Our target was an antibiotic biosynthesis monooxygenase from Gammaproteobacteria.

Target sequence: MAVHVLLESKIKSGQADQAIAFIQQNLDNVRSFDGCSQVKVLFDEPKQTMLFDEIWNSPDHHQRYIESISKSGVMATLVGFLEAPPTVSYLYPSAL

Starting minibinder: QQHLSLSLSSPQRKYFANMEKKFKELAKDVLEFLREKRRRRKKKKKKEEEEEEEEEDAFVAKFAYAFLYQIFMQHLIAALQ

Backbone model:
Amino acid sequence: MAVHVLLESKIKSGQADQAIAFIQQNLDNVRSFDGCSQVKVLFDEPKQTMLFDEIWNSPDHHQRYIESISKSGVMATLVGFLEAPPTVSYLYPSAL
Amino acid sequence: QQHLSLSLSSPQRKYFANMEKKFKELAKDVLEFLREKRRRRKKKKKKEEEEEEEEEDAFVAKFAYAFLYQIFMQHLIAALQ
């Protein structure tokens, strides 16, 4: 079953432009990764809070992407822009 | 985490142990990347610059570990549904 992955982060003061540039470089990779059907990147008005709104075919598909970015350095680079660890929620579609 | 392990069946305990091992290996992958990144840079480092770089790497490792642990917990929650 598809899983919606919501990943919320606080970007270090003054680093929004650099974080956005890095994310833009990685978007094609995550959007084309096996099992990924959606990645939207949302910001609050001052671009301090960032939300990745993702859809994956399963938690295992998302884990494989996490494994890839752990080895490639994408994860290390991304969390380097943040004031705190990201938070993650797995949400599942309902009959509503 | 320990609370869930104590209440679980034998197959469930094996599943969670395997998942925990995978997430620990992912944390090691992040650390290995940071070590390789430092090794590749040819730097005439002052001691102060080296200490600042080490502190930043430590924060990155902590943040990555906390994030990976949350992923692990989300997998545990999914497996119980």
């Amino acid at each position: 079953m598809a899983v919606h992955v919501l990943l919320e982060s606080k970007i270090k003061s003054g680093q929004a432009d650099q974080a956005i540039a890095f994310i833009q470089q990685n978007l094609d990779n995550v959007r084309s990764f096996d099992g990924c059907s959606q990645v939207k990147v949302l910001f609050d008005e001052p671009k301090q809070t960032m939300l990745f709104d993702e859809i994956w075919n399963s938690p295992d598909h998302h884990q494989r992407y996490i494994e890839s970015i752990s080895k490639s350095g994408v994860m290390a680079t991304l969390v380097g822009f943040l004031e705190a660890p990201p938070t993650v929620s797995y949400l599942y579609p309902s009959a509503l | 985490q320990q609370h869930l392990s104590l209440s679980l069946s034998s197959p469930q305990r094996k599943y969670f142990a395997n998942m925990e091992k995978k997430f620990k290996e992912l944390a090691k992958d992040v650390l290995e990347f940071l070590r390789e990144k430092r090794r590749r840079r040819k730097k005439k480092k002052k001691k102060e610059e080296e200490e600042e770089e080490e502190e930043e790497d430590a924060f990155v490792a902590k943040f990555a570990y906390a994030f990976l642990y949350q992923i692990f917990m989300q997998h545990l929650i999914a497996a119980l549904q």

Every structure and binding effect here came from computation, so take them as plausible predictions rather than measurements.

## Candidate 1

We began with the binder swaps E36R and H75Q, and predicted binding improved. On helix 3, glutamine kept histidine's hydrogen bonds to the target's Y90 and P59 backbone but left its Q63. On helix 2, the new arginine only grazed target K71. These contacts didn't explain the gain, but both swaps entered the parent, our best design so far.

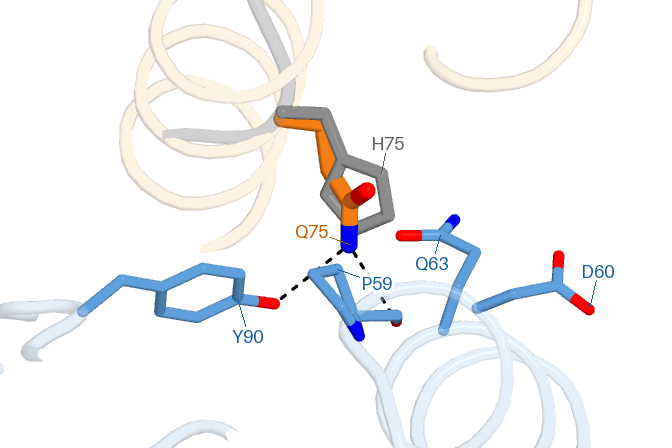
H75Q beside target P59, D60, Q63 and Y90, with the old side chain gray, the new one orange and target residues blue. In every panel, a dashed line is a polar contact in that particular model; a bond that most other predictions lack is treated as absent in the text.

## Candidate 2

With Q70Y and I71V present, predicted binding appeared greatly diminished, and no reliable pose emerged. Binder Q70 had hydrogen-bonded to the target backbone at P86 and V88, while I71 rested against target I66 and V88. Losing the amide, shrinking its hydrophobic neighbor, or both may have loosened this anchor.

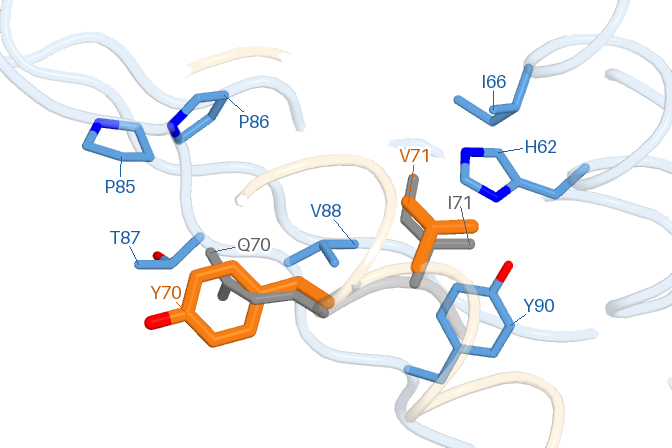
Q70Y and I71V near target I66, P86, T87 and V88.

## Candidate 3

Combining L26E, V30L, Q70A and Q74D gave a large loss in predicted affinity, with the binder's placement uncertain. Its L26 and V30 had touched target E67 and S70, and both glutamines had bonded to the target backbone. Alanine and aspartate side chains cannot donate such hydrogen bonds, one possible cause among several.

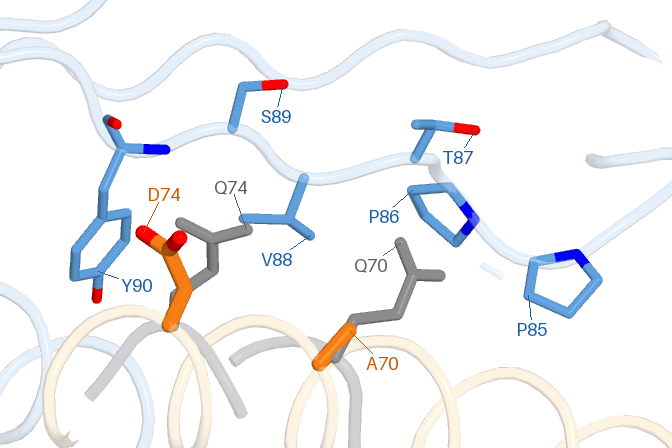
Q74D and Q70A, overlaid on the parent's pose, along target P85 through Y90.

## Candidate 4

Owing to K22E, V30T, A64I and A66K, the modelled complex weakened sharply and had no dependable arrangement. Binder K22 had formed a salt bridge with target E67, which glutamate might repel. The other swaps altered small nonpolar residues against target S70, M75 and P85, so the blame couldn't be assigned.

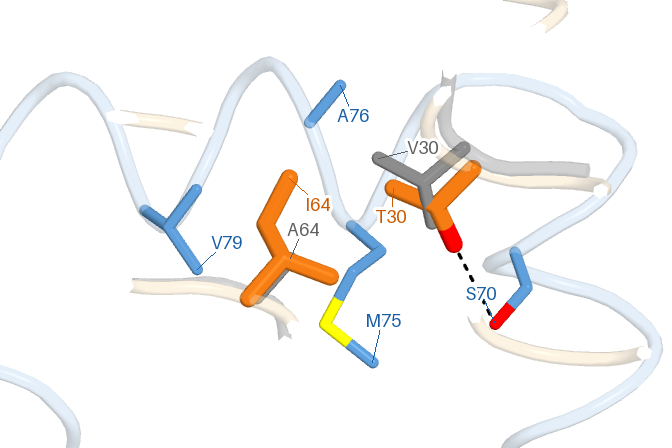
V30T and A64I near target S70, M75, A76 and V79.

## Candidate 5

The L26S and F59K candidate was predicted to bind far more avidly than the parent. Leucine had leaned on target E67, whereas serine just brushed E67 and S70. Binder position 59 made no lasting contact either way. Perhaps removing a greasy group beside a charge helped, or perhaps lysine suited the binder's own helix. Both swaps were carried forward.

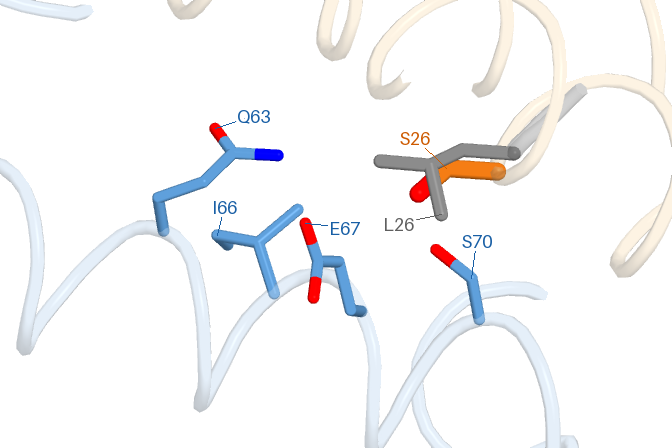
L26S facing target Q63, I66, E67 and S70.

## Candidate 6

Next came M19Q, K22R, V60I and F63A; relative to the parent, predicted binding improved. Binder position 19, previously unengaged, now hydrogen-bonded to target Q63. Arginine kept lysine's salt bridge to target D60, added one to E67 and also bonded to Q63, as its broad charged tip allows.

On helix 3, isoleucine kept target A76 and traded V79 for G80, while alanine retained only target P85 from phenylalanine's wider patch. The polar network plausibly helped, though no swap was tested alone. All four joined the parent.

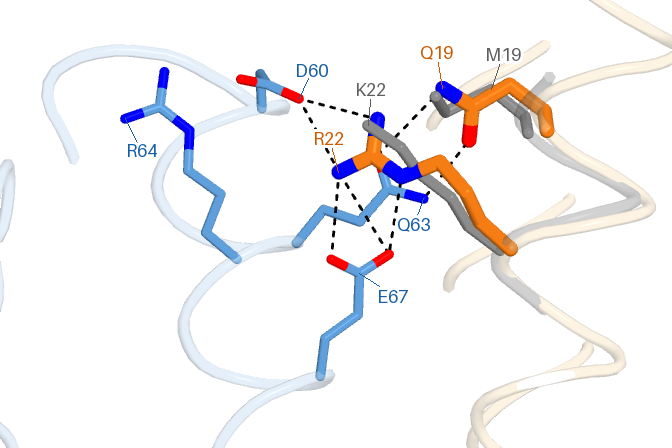
K22R and M19Q with target D60, Q63, R64 and E67.

## Candidate 7

In the presence of F33V and K37Q, computed binding appeared essentially unaffected. Phenylalanine had covered target S72, G73 and A76; valine reached only G73, and binder position 37 stayed out of contact. The ring seemed dispensable here, but the parent was retained.

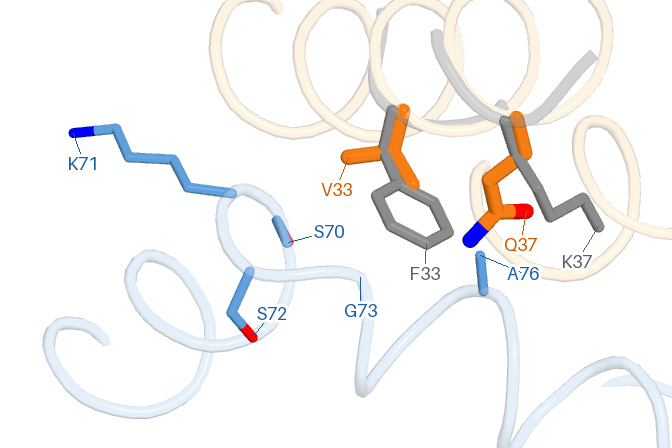
F33V and K37Q near target S70 through G73 and A76.

## Candidate 8

Q19N with Q81F led to a steep drop in predicted affinity. The shorter asparagine scarcely reached target Q63, and both it and binder R22 lacked the parent's hydrogen bonds there. Binder position 81 had no stable contact before or after, so reach toward Q63 was the likelier issue.

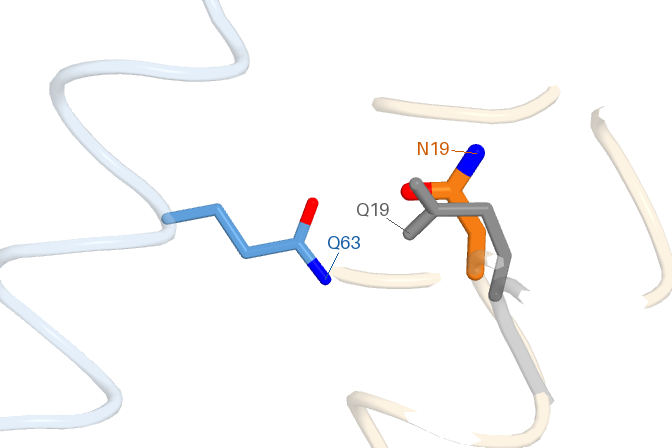
Q19N opposite target Q63.

## Candidate 9

Through K14R and R39E, the predicted complex weakened. Neither helix 2 position held onto the target, before or after, and binder V30 even gained contact with target M75. The contacts left this loss unexplained.

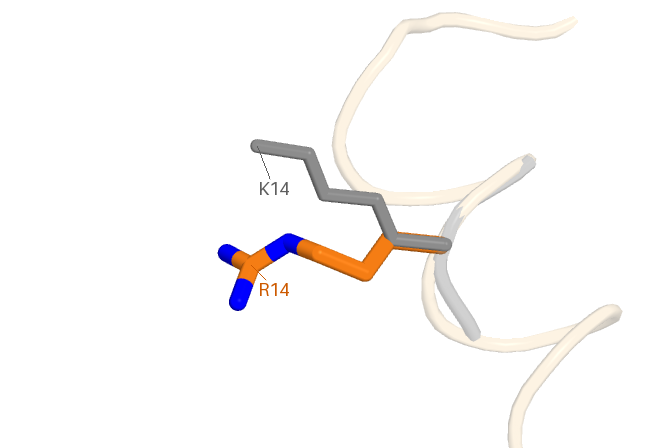
K14R, with no target residue near enough to draw.

## Candidate 10

The Q74A and A78L candidate was expected to bind about as well as the parent. Alanine still touched target Y90, and the larger leucine extended from target P59 to Y90. However, binder Q75 lost its bond to the target's P59 backbone. Gains and losses may have cancelled, and neither swap was kept.

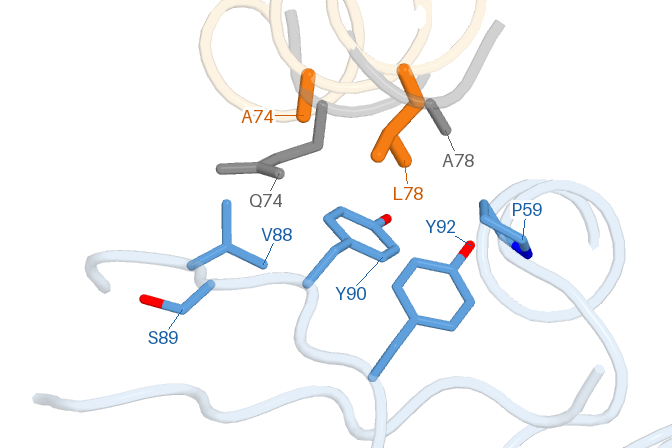
A78L and Q74A near target P59, V88, Y90 and Y92.

## Candidate 11

For F33A, E56R, F67L and Q74L, predicted binding deteriorated badly. Alanine only skimmed the target around G73, and the charge reversal removed a salt bridge to target K12. Binder F67 had nestled among target L7, I66, M75, P86 and V88; the smaller leucine missed I66. New contact between binder L74 and target V88 apparently couldn't compensate.

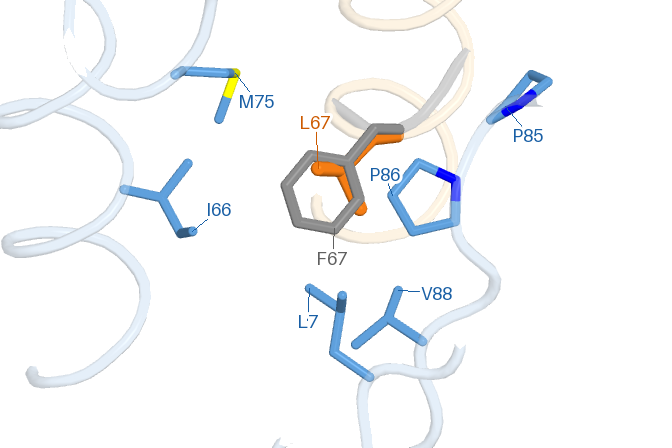
F67L among target L7, I66, M75, P86 and V88.

## Candidate 12

With D29N, I60L, Q74Y and Q75Y in place, modelled binding appeared much diminished. Asparagine preserved the old contacts, but leucine hardly reached target A76 and G80. Binder Y74 added target P59, while Y75 exchanged a hydrogen bond to target Y90 for bonds to Q63 and the D60 backbone. Extra hydrogen bonds were no guarantee.

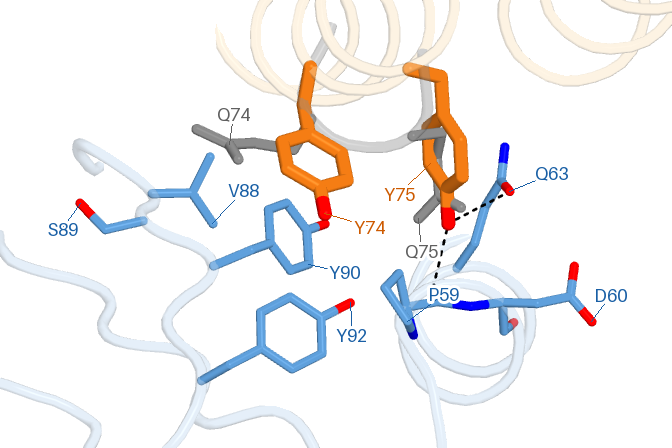
Q75Y and Q74Y beside target P59, D60, Q63 and Y90.

## Candidate 13

R22K, D29F, F33N and L76A together produced a large predicted affinity loss. Lysine kept the bridge to target D60 but lost the bonds to E67 and Q63. Binder F29 left target S70, N33 bonded to the target's S70 and K71 backbone, and position 76 remained unengaged. Binder A64 and L68 also left target M75, so both polar and hydrophobic losses may have counted.

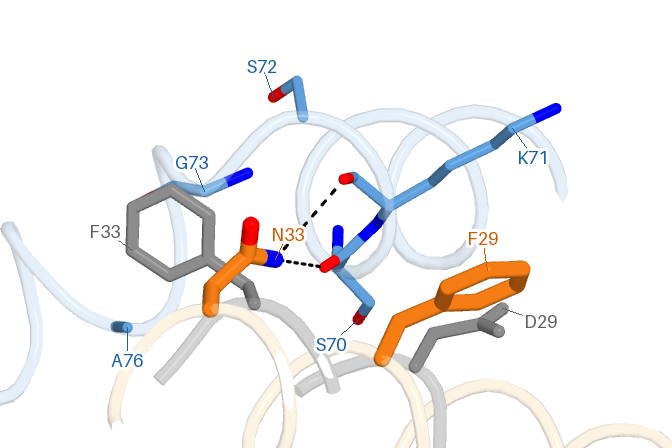
F33N and D29F along target S70 through G73 and A76.

## Candidate 14

Owing to I60F and L68S, the computed complex weakened severely, leaving no trustworthy pose. Isoleucine had fitted against target A76 and G80, and leucine against target M75. The ring may have crowded that helix, or serine may have left the methionine uncovered.

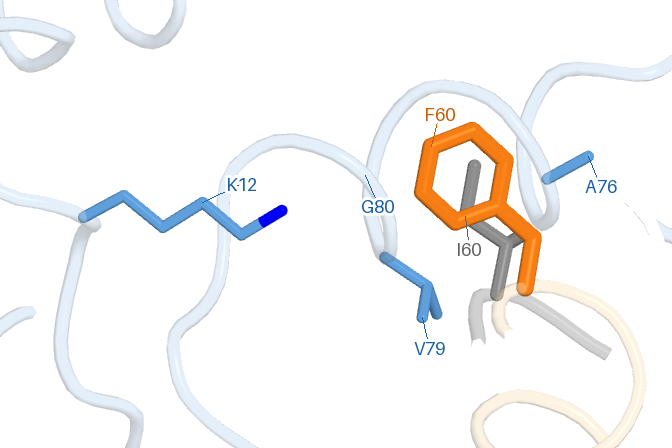
I60F near target K12, A76, V79 and G80.

## Candidate 15

The E56P and A63R candidate was predicted to bind roughly as avidly as the parent, which stayed. Proline gave up the salt bridge to target K12, but binder E55 took it over. Where alanine had touched only target P85, arginine bonded to the target's V79 and L82 backbone, a benefit perhaps offset by approaching the positive K12.

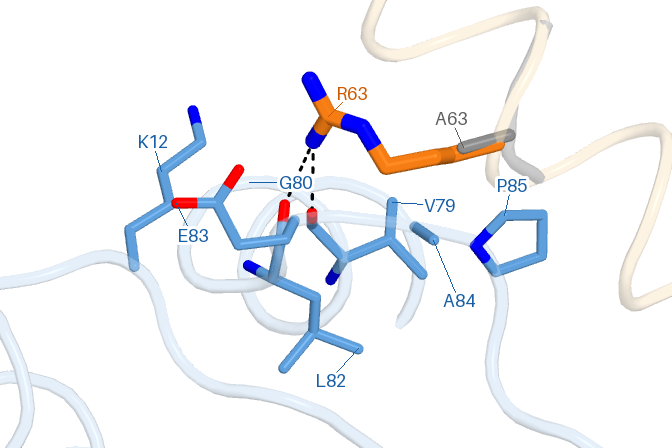
A63R with target K12, V79, L82 and P85.

## Candidate 16

Then came D29N and I71L; against the parent, predicted binding deteriorated. Asparagine still lay against target S70 and K71. Leucine spread from target V88 to H62, I66 and Y90, but binder Q75 lost its hold on target P59. The broader packing may have displaced that neighboring anchor.

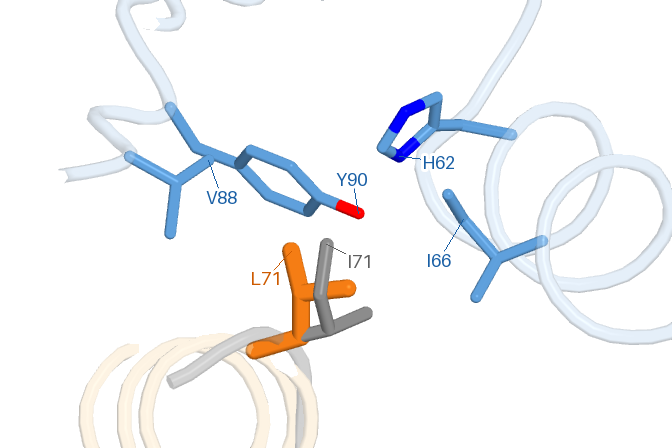
I71L among target H62, I66, V88 and Y90.

## Candidate 17

In the presence of Q19E and F33I, predicted binding appeared sharply reduced. Glutamate still bonded to target Q63, but binder R22 no longer did. Isoleucine touched target K71 and G73, leaving S72 and A76, and binder A64 and L68 slipped off target M75. Since valine had been tolerated at binder position 33, the added negative charge was a reasonable but unproven suspect.

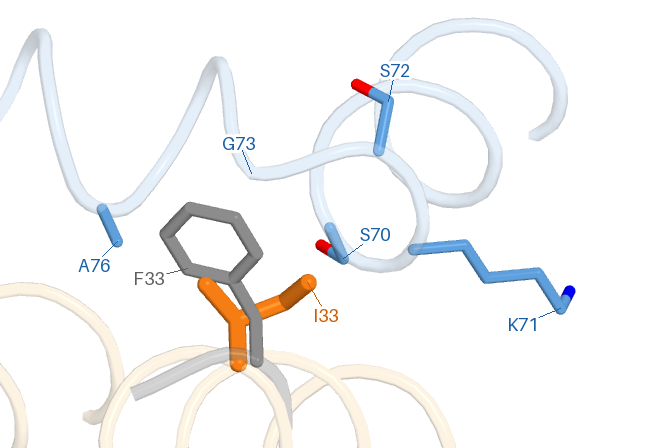
F33I beside target S70 through G73 and A76.

## Candidate 18

R22H plus A64L brought a large fall in predicted affinity. Histidine hydrogen-bonded to target E67 but lacked arginine's salt bridges and its bond to Q63. Leucine extended from target M75 to A76 and V79, while binder L34 and I60 lost target A76. Lost charge, crowding or both could have been responsible.

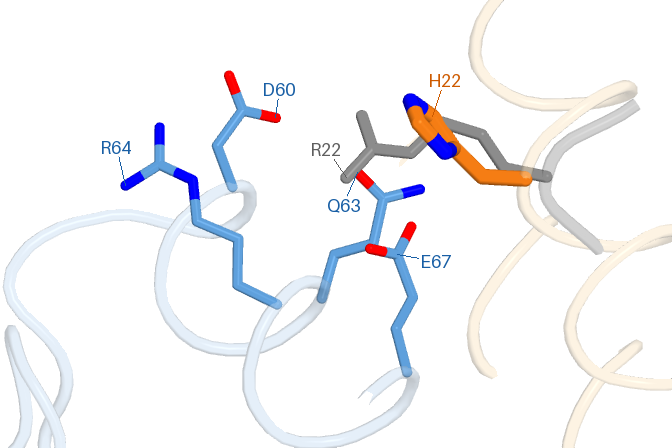
R22H facing target D60, Q63, R64 and E67.

## What the predictions favored

Candidate 6 was the best overall, predicted to bind far better than the start. It carried M19Q, K22R, L26S, E36R, F59K, V60I, F63A and H75Q.

Final sequence: QQHLSLSLSSPQRKYFANQEKRFKESAKDVLEFLRRKRRRRKKKKKKEEEEEEEEEDAKIAKAAYAFLYQIFMQQLIAALQ

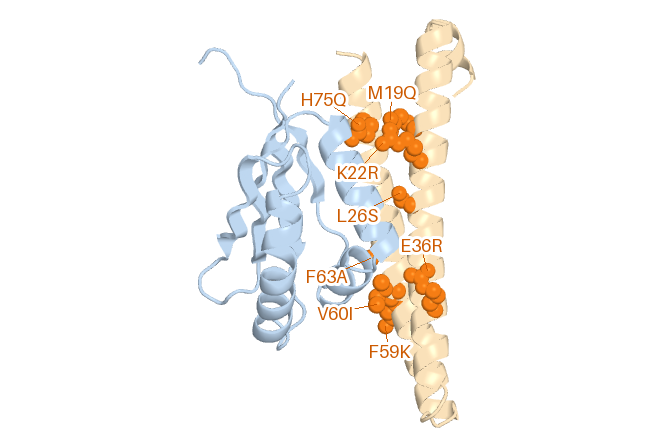
The final complex, with the target pale blue, the binder pale orange and side chains that differ from the start as orange spheres.

So what did this target want? On binder helix 2, the predictions favored long polar side chains, Q19 and R22, facing target Q63 and the acidic D60 and E67, with a small polar serine at binder position 26. Every candidate that lost the bond from R22 to target Q63 fared much worse.

On helix 3, they favored a hydrophobic center: binder F67 among target L7, I66, M75, P86 and V88, flanked by binder I60, L68, I71 and a small A64. Beside it, the amides of binder Q70 and Q75 bonded to the target backbone, with Q75 also holding target Y90.

Binder positions 33, 56, 63, 74 and 78 tolerated some change. Swaps always came in groups, so the cautions were inferences: the predictions disfavored shorter or acidic residues at binder positions 19 and 22, more bulk at 60 or 64, less hydrophobic cover from 67 or 68, and giving up the glutamine at 70.